Mutating a minibinder against the flagellar secretion chaperone FliS

The starting design is a 65-residue minibinder that rests its third and fourth helices against FliS, a flagellar secretion chaperone from Pseudomonadota. All structures and binding effects here are computed, not measured.

Target sequence: MALKGINAYKKGNLKQDVASADPHKITLMLMQGALDRMAYGKGCIERRDFEGKSDHLSRVSAILMNLRDTLDLDIGSEVSQNLFNLYDYMIQRVTDANIQNDLNIMDEVINLLLPIKTAWASIPEDAKQQAYEAQRQKRTAVV

Starting design: QKRPIKKVLKKLKEAKEEFLEAAREYYRKQLKRRKIFAFRILTDDDDDDDDDVEELIEEIEKEEQ

Modelled complex:
């Protein structure tokens, strides 16, 4: 009830942050969102709010599916394939945690996702700029 | 099993350029769709009208200009 004004304010900030985000930032926001929802889901289990837990974990599954499905497997890198398989595993484990209300499985998923987010966040800014510049030249070089 | 995470993390450190290339290719085709998805999935569970999504789309198009 008292949160409606705060929710509108948060939604406005999120809209602006999303609109201006580059592809790297969008992925970071999704990873953090999944981790946040895992933490909320654990709290729901501890207080026996199983409906709230299911909602949070369903959103975690949707985020992980998006992360998996937006990998560019056409590049064919071993890293992309391994990461695809790891997101698949996490999706299955989130489903298991949701069915079993198992905090240990939720911790397993957190311990898998957090290092991936940390590694993604650590990509240096100069490497990001080089990749964006190469993509622009790749478009023009088709001529 | 439990070994896949260590293998992935080791390869992430060694293949940062491959991650940047994946992000670059992703940018070209998926960015607008991902922004809409991110907005919807990260918003709290309140029912938002299509007006919020339309405002987001206008803001995305403004950023593309």

The binder's Phe37, Ala38 and Leu42 cover a hydrophobic surface including target Leu14, Ile26, Leu30 and Ile63, while its acidic residues pair with target lysines and arginines. Each variant is made from the incumbent, the best design so far, and its mutations are kept only if it takes over. Residues belong to the binder unless labelled as the target's.

I5A+F39D+E55W changes Ile5, which has no lasting contact, Phe39, which lies against target Lys11, Leu14 and Lys15, and Glu55, which pairs with that Lys15. Probably, this leaves the binder holding FliS less tightly. No reliable placement emerges, perhaps because aromatic packing and a salt bridge disappear together.

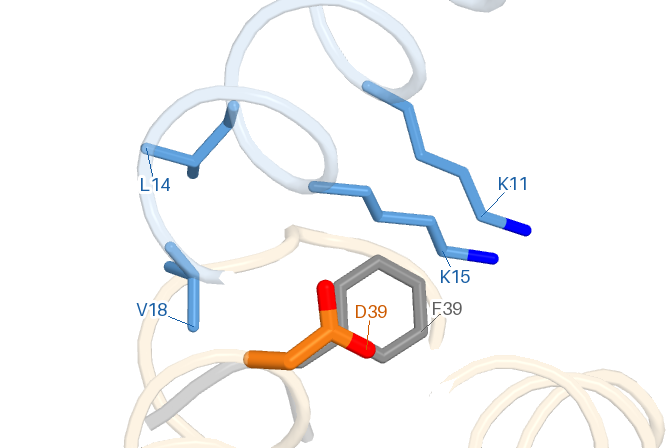
F39D beside target Lys11, Leu14 and Lys15, with the old side chain gray, the new one orange and target residues blue. Throughout, dashed lines are the polar contacts of just the one model drawn; the discussion ignores those that don't recur across predictions.

V8L+L9F enlarges two first-helix residues without steady target contacts. The prediction is that binding stays about flat. Neither replacement engages FliS, which may explain the indifference.

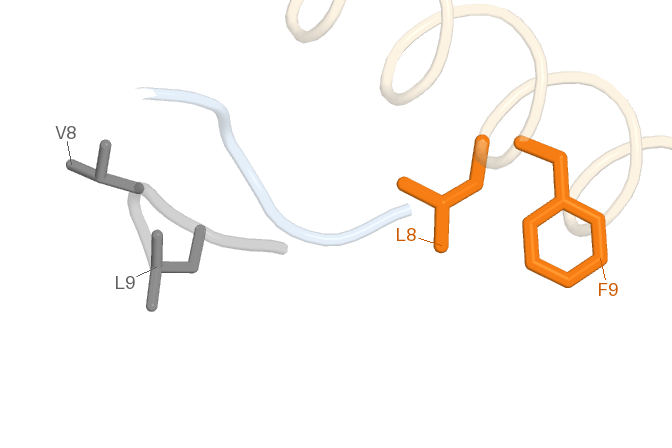
V8L+L9F, with the old binder overlaid on the new pose.

F37M+D48N replaces Phe37, nestled against target Leu30, Ile63 and Asn66, and Asp48, which grazes target Lys11. All told, the variant is predicted to bind more weakly. Its position is uncertain; flexible methionine may substitute poorly for the ring.

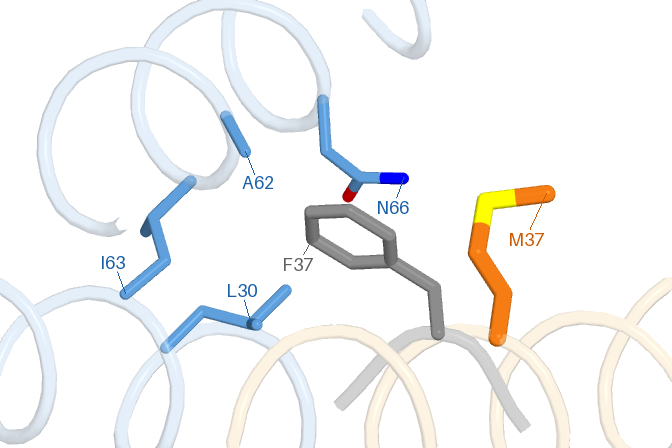
F37M among target Leu30, Ala62, Ile63 and Asn66.

E17K+E25K reverses the charge of two glutamates that lack stable contacts. With these mutations, binding is likely to be better, and the variant becomes the incumbent. Lys25 brushes target Asp72, Lys17 stays free, and Phe37 adds target Ala62. Positive charge may suit the acidic patch around target Asp72, though the contacts are too slight to establish that.

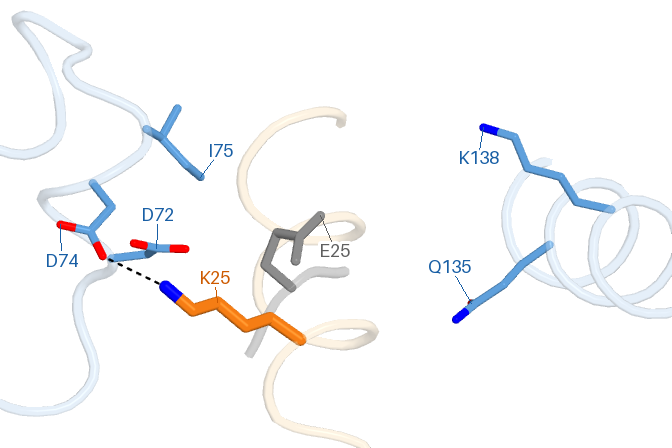
E25K near target Asp72, Asp74 and Ile75.

L12W+L56D alters Leu12, now touching target Ala119, and Leu56, which covers target Lys15, Val18 and Ala19. The computed result is weaker binding. No dependable complex forms in the model, possibly because tryptophan crowds its site or aspartate is costly to bury.

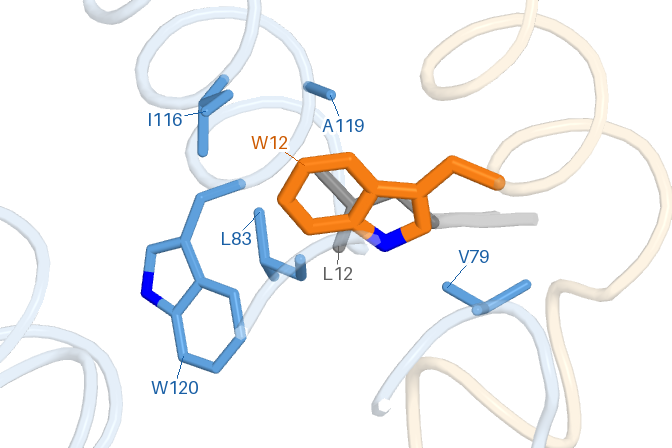
L12W near target Leu83, Ala119 and Trp120.

In R24Q+D52E+E59L, the old Arg24 sits near positively charged target Lys138, Asp52 pairs with target Lys11 and Lys15, and Glu59 touches target Ala19. The mutations probably tighten binding, and all are carried forward. Gln24 makes a backbone hydrogen bond with target Gln135, Glu52 keeps the target Lys15 bridge, and Leu59 covers target Lys15 and Ala19. Relieved repulsion and added packing may both contribute.

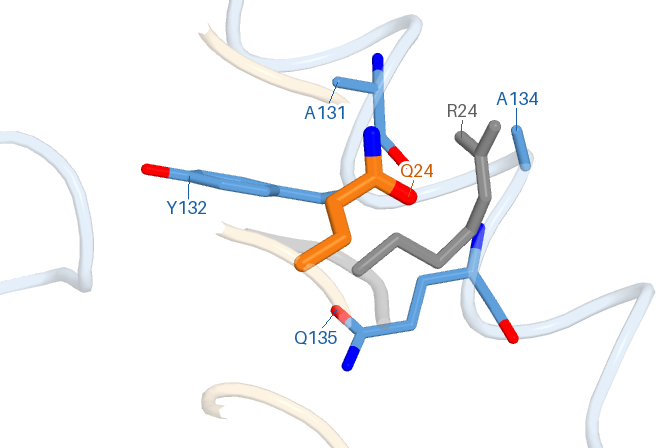
R24Q near target Ala131, Tyr132 and Gln135.

L9I+L56K changes Leu9, on target Pro115, and Leu56, on target Lys15, Val18 and Ala19. Here the call is that predicted binding goes down. Ile9 adds target Ile116 and Ala119, but Lys56 puts positive charge beside target Lys15, plausibly outweighing that gain.

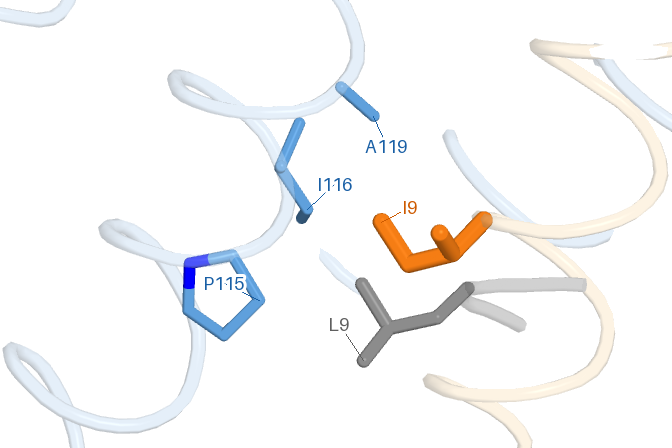
L9I against target Pro115, Ile116 and Ala119.

E18M+D44R+D45Y removes three acids: Asp44 bridges to target Arg37, while Glu18 and Asp45 skim target Ser77 and Arg59, respectively. Overall, the modelled variant binds more weakly. The binder shifts, Met18 sits free, and Arg44 and Tyr45 hydrogen-bond to target Tyr40 and Asn7. These bonds may not repay the loss of charge complementarity.

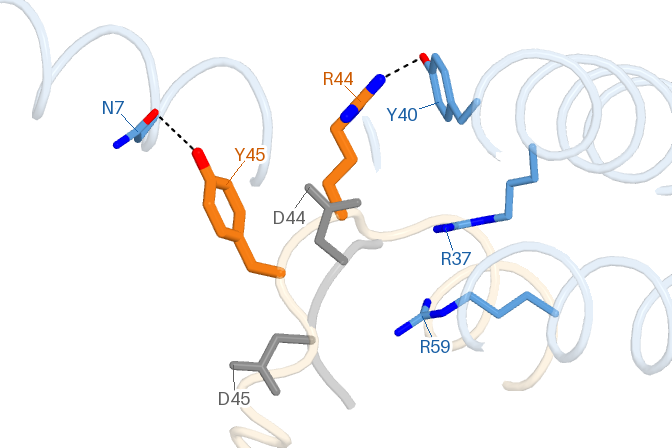
D44R+D45Y among target Asn7, Arg37, Tyr40 and Arg59.

R34Y+K35V+F37Q replaces Arg34, hydrogen-bonded to target Thr27, Asn66 and Thr70, Lys35, bonded to the backbone of target Ala19 and Ala21, and Phe37 in its hydrophobic site. If these changes are made, binding is likely to be far poorer. The binder finds no convincing seat, presumably because several neighboring anchors vanish at once.

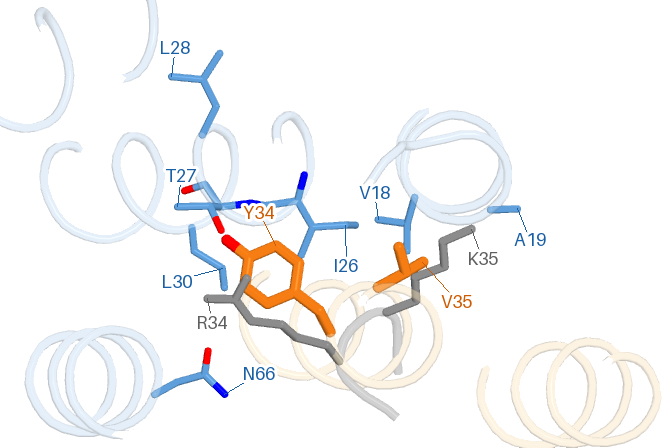
R34Y+K35V on the earlier pose, near target Ala19, Thr27 and Asn66.

F37W+L56A enlarges the ring on target Leu30 and Ile63 and trims the leucine on target Lys15, Val18 and Ala19. Computation gives weaker binding. Trp37 keeps the same partners, whereas Ala56 scarcely reaches target Lys15, so lost leucine packing is the likelier cause.

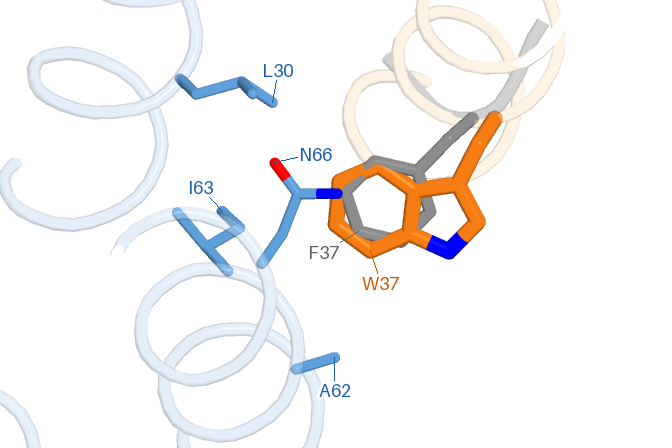
F37W against target Leu30, Ala62, Ile63 and Asn66.

L20K+L31N+F37Q puts polar groups in place of Leu20, whose partners include target His24, Trp120 and Ile123, Leu31, on target Pro23, and Phe37, on target Leu30 and Ile63. Probably, this leaves binding much looser. Lys20 and Gln37 retain only glancing contacts and Asn31 none, suggesting that these surfaces need nonpolar cover.

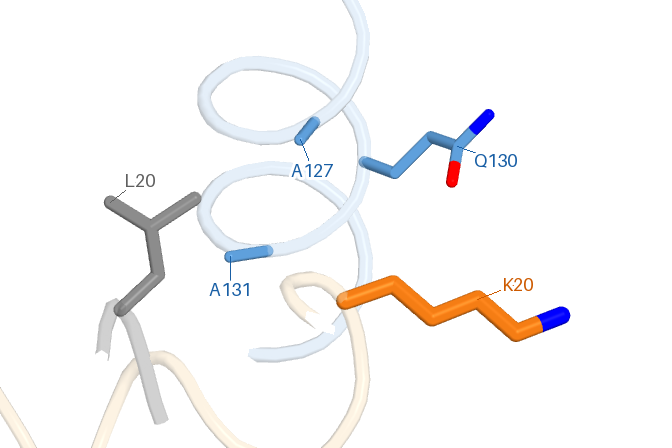
L20K near target Ala127, Gln130 and Ala131.

Y27F+E55V alters Tyr27, resting on target Pro23, and Glu55, paired with target Lys15. The forecast is that binding drops sharply. The binder repositions, with Phe27 against target Leu83 and Trp120 and Val55 out of contact. Losing the hydroxyl may draw the ring into a hydrophobic site at the expense of other packing, and the missing salt bridge may also matter.

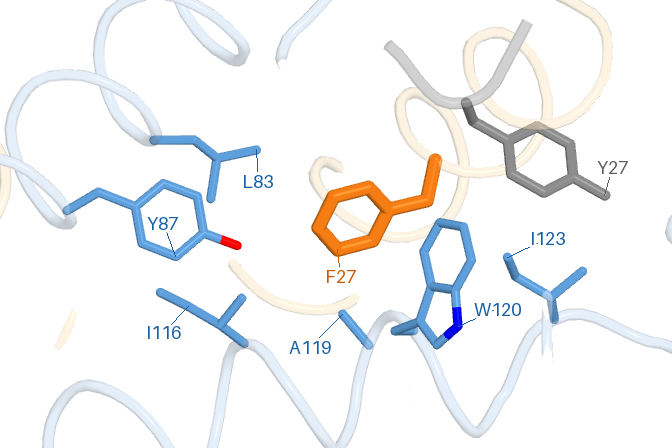
Y27F among target Leu83, Ile116, Ala119 and Trp120.

I5L+K16P changes Ile5, which just reaches target Leu112, and Lys16, which lies on target Ile123 and Pro124. All told, this variant is predicted to bind far more strongly and becomes the incumbent. Leu5 settles on target Pro115 and Ile116, and Pro16 on target Pro124 and Ala127. Leucine's shape may fit better and proline may stiffen the backbone, but their contributions cannot be separated.

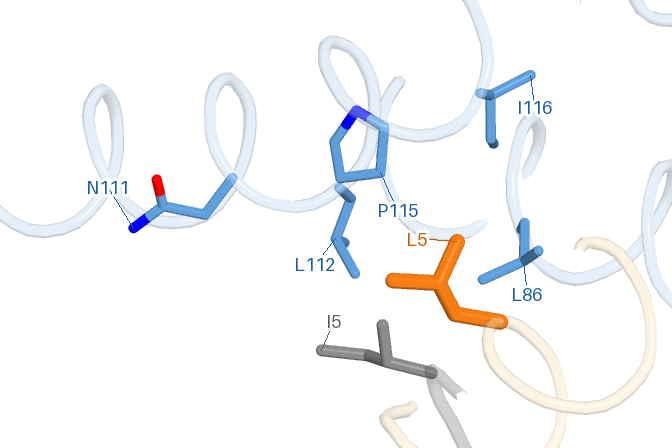
I5L near target Leu112, Pro115 and Ile116.

K11G+L12D+L20M replaces Lys11, on target Val79, Leu12, on target Ala119 and Ile123, and Leu20, near target His24 and Ile123. With these substitutions, binding is expected to be poorer. Met20 adds target Trp120 and Tyr132, but Gly11 and Asp12 lose contact, which likely costs more.

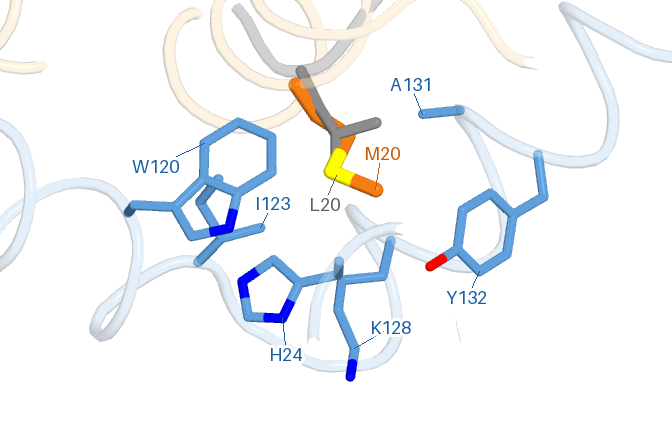
L20M among target His24, Trp120, Ile123 and Tyr132.

Y26V+L56F changes Tyr26, against target Pro23, and Leu56, against target Lys15, Val18 and Ala19. The calculation gives weaker binding. Phe56 keeps leucine's partners while Val26 disengages, implicating the lost tyrosine, although phenylalanine could also fit less well.

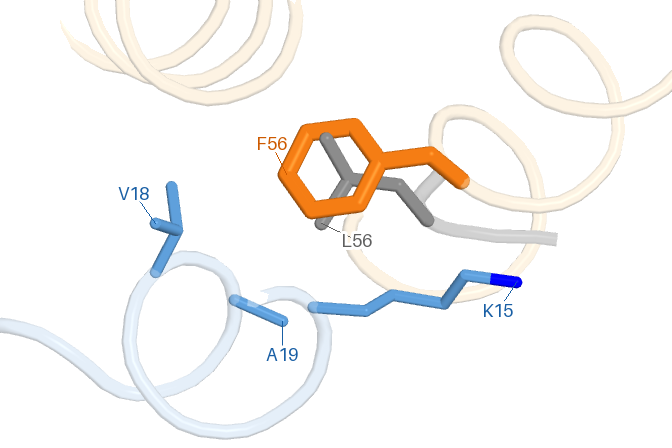
L56F against target Lys15, Val18 and Ala19.

R34K+I60F swaps Arg34, bonded to target Thr27, Asn66 and Thr70, and Ile60, which touches target Ala19. The pair probably leaves the binder less tightly attached. Phe60 keeps its contact, but Lys34 misses target Asn66, perhaps because one amine cannot span arginine's hydrogen-bond network.

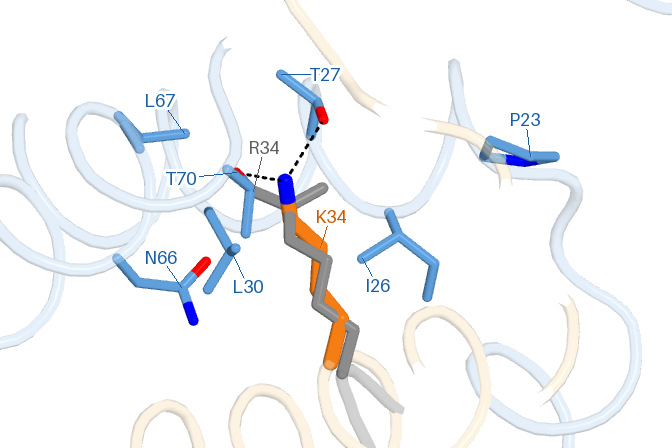
R34K near target Thr27, Asn66 and Thr70.

I41A+D44P changes Ile41, against target Arg59 and Ile63, and Asp44, paired with target Arg37. The call is for roughly flat predicted binding, so the incumbent stays. Pro44 loses the bridge, but Ala41 still touches target Ile63 and makes backbone hydrogen bonds with both arginines, which may compensate.

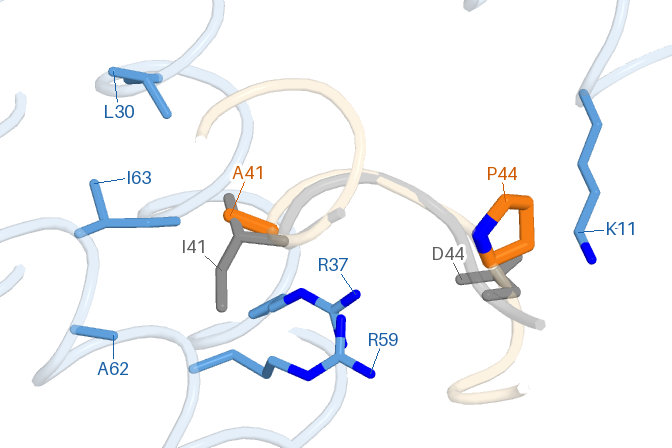
I41A+D44P near target Arg37, Arg59 and Ile63.

The best design carries I5L+K16P+E17K+R24Q+E25K+D52E+E59L. It is predicted to bind far better than the start, with a confidently modelled interface that now includes the first two helices.

Final design: QKRPLKKVLKKLKEAPKEFLEAAQKYYRKQLKRRKIFAFRILTDDDDDDDDEVEELIELIEKEEQ

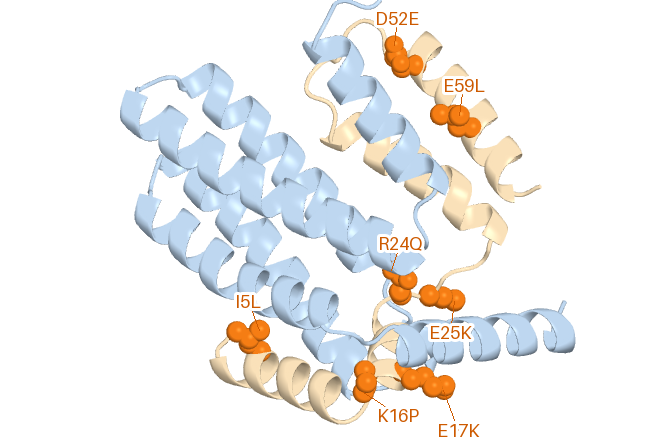
The final complex, with FliS pale blue, the binder pale orange and side chains that differ from the start as orange spheres.

The predictions favor a third helix with arginine at 34 and lysine at 35 for hydrogen bonding, and phenylalanines at 37 and 39 for packing. Around target Lys15 and Ala19, they favor glutamates at binder positions 52 and 55 and leucines at 56 and 59. Leucines at 5, 12 and 20 and proline at 16 extend the nonpolar interface, accompanied by neutral glutamine at 24, tyrosines at 26 and 27, and lysine at 25 facing target Asp72 and Asp74.

Because the mutations come in groups, these individual preferences are inferences. Together, the predictions argue against making hydrophobic anchors polar, placing positive charge beside the target's basic residues, or trading established contacts for new ones in a shifted pose.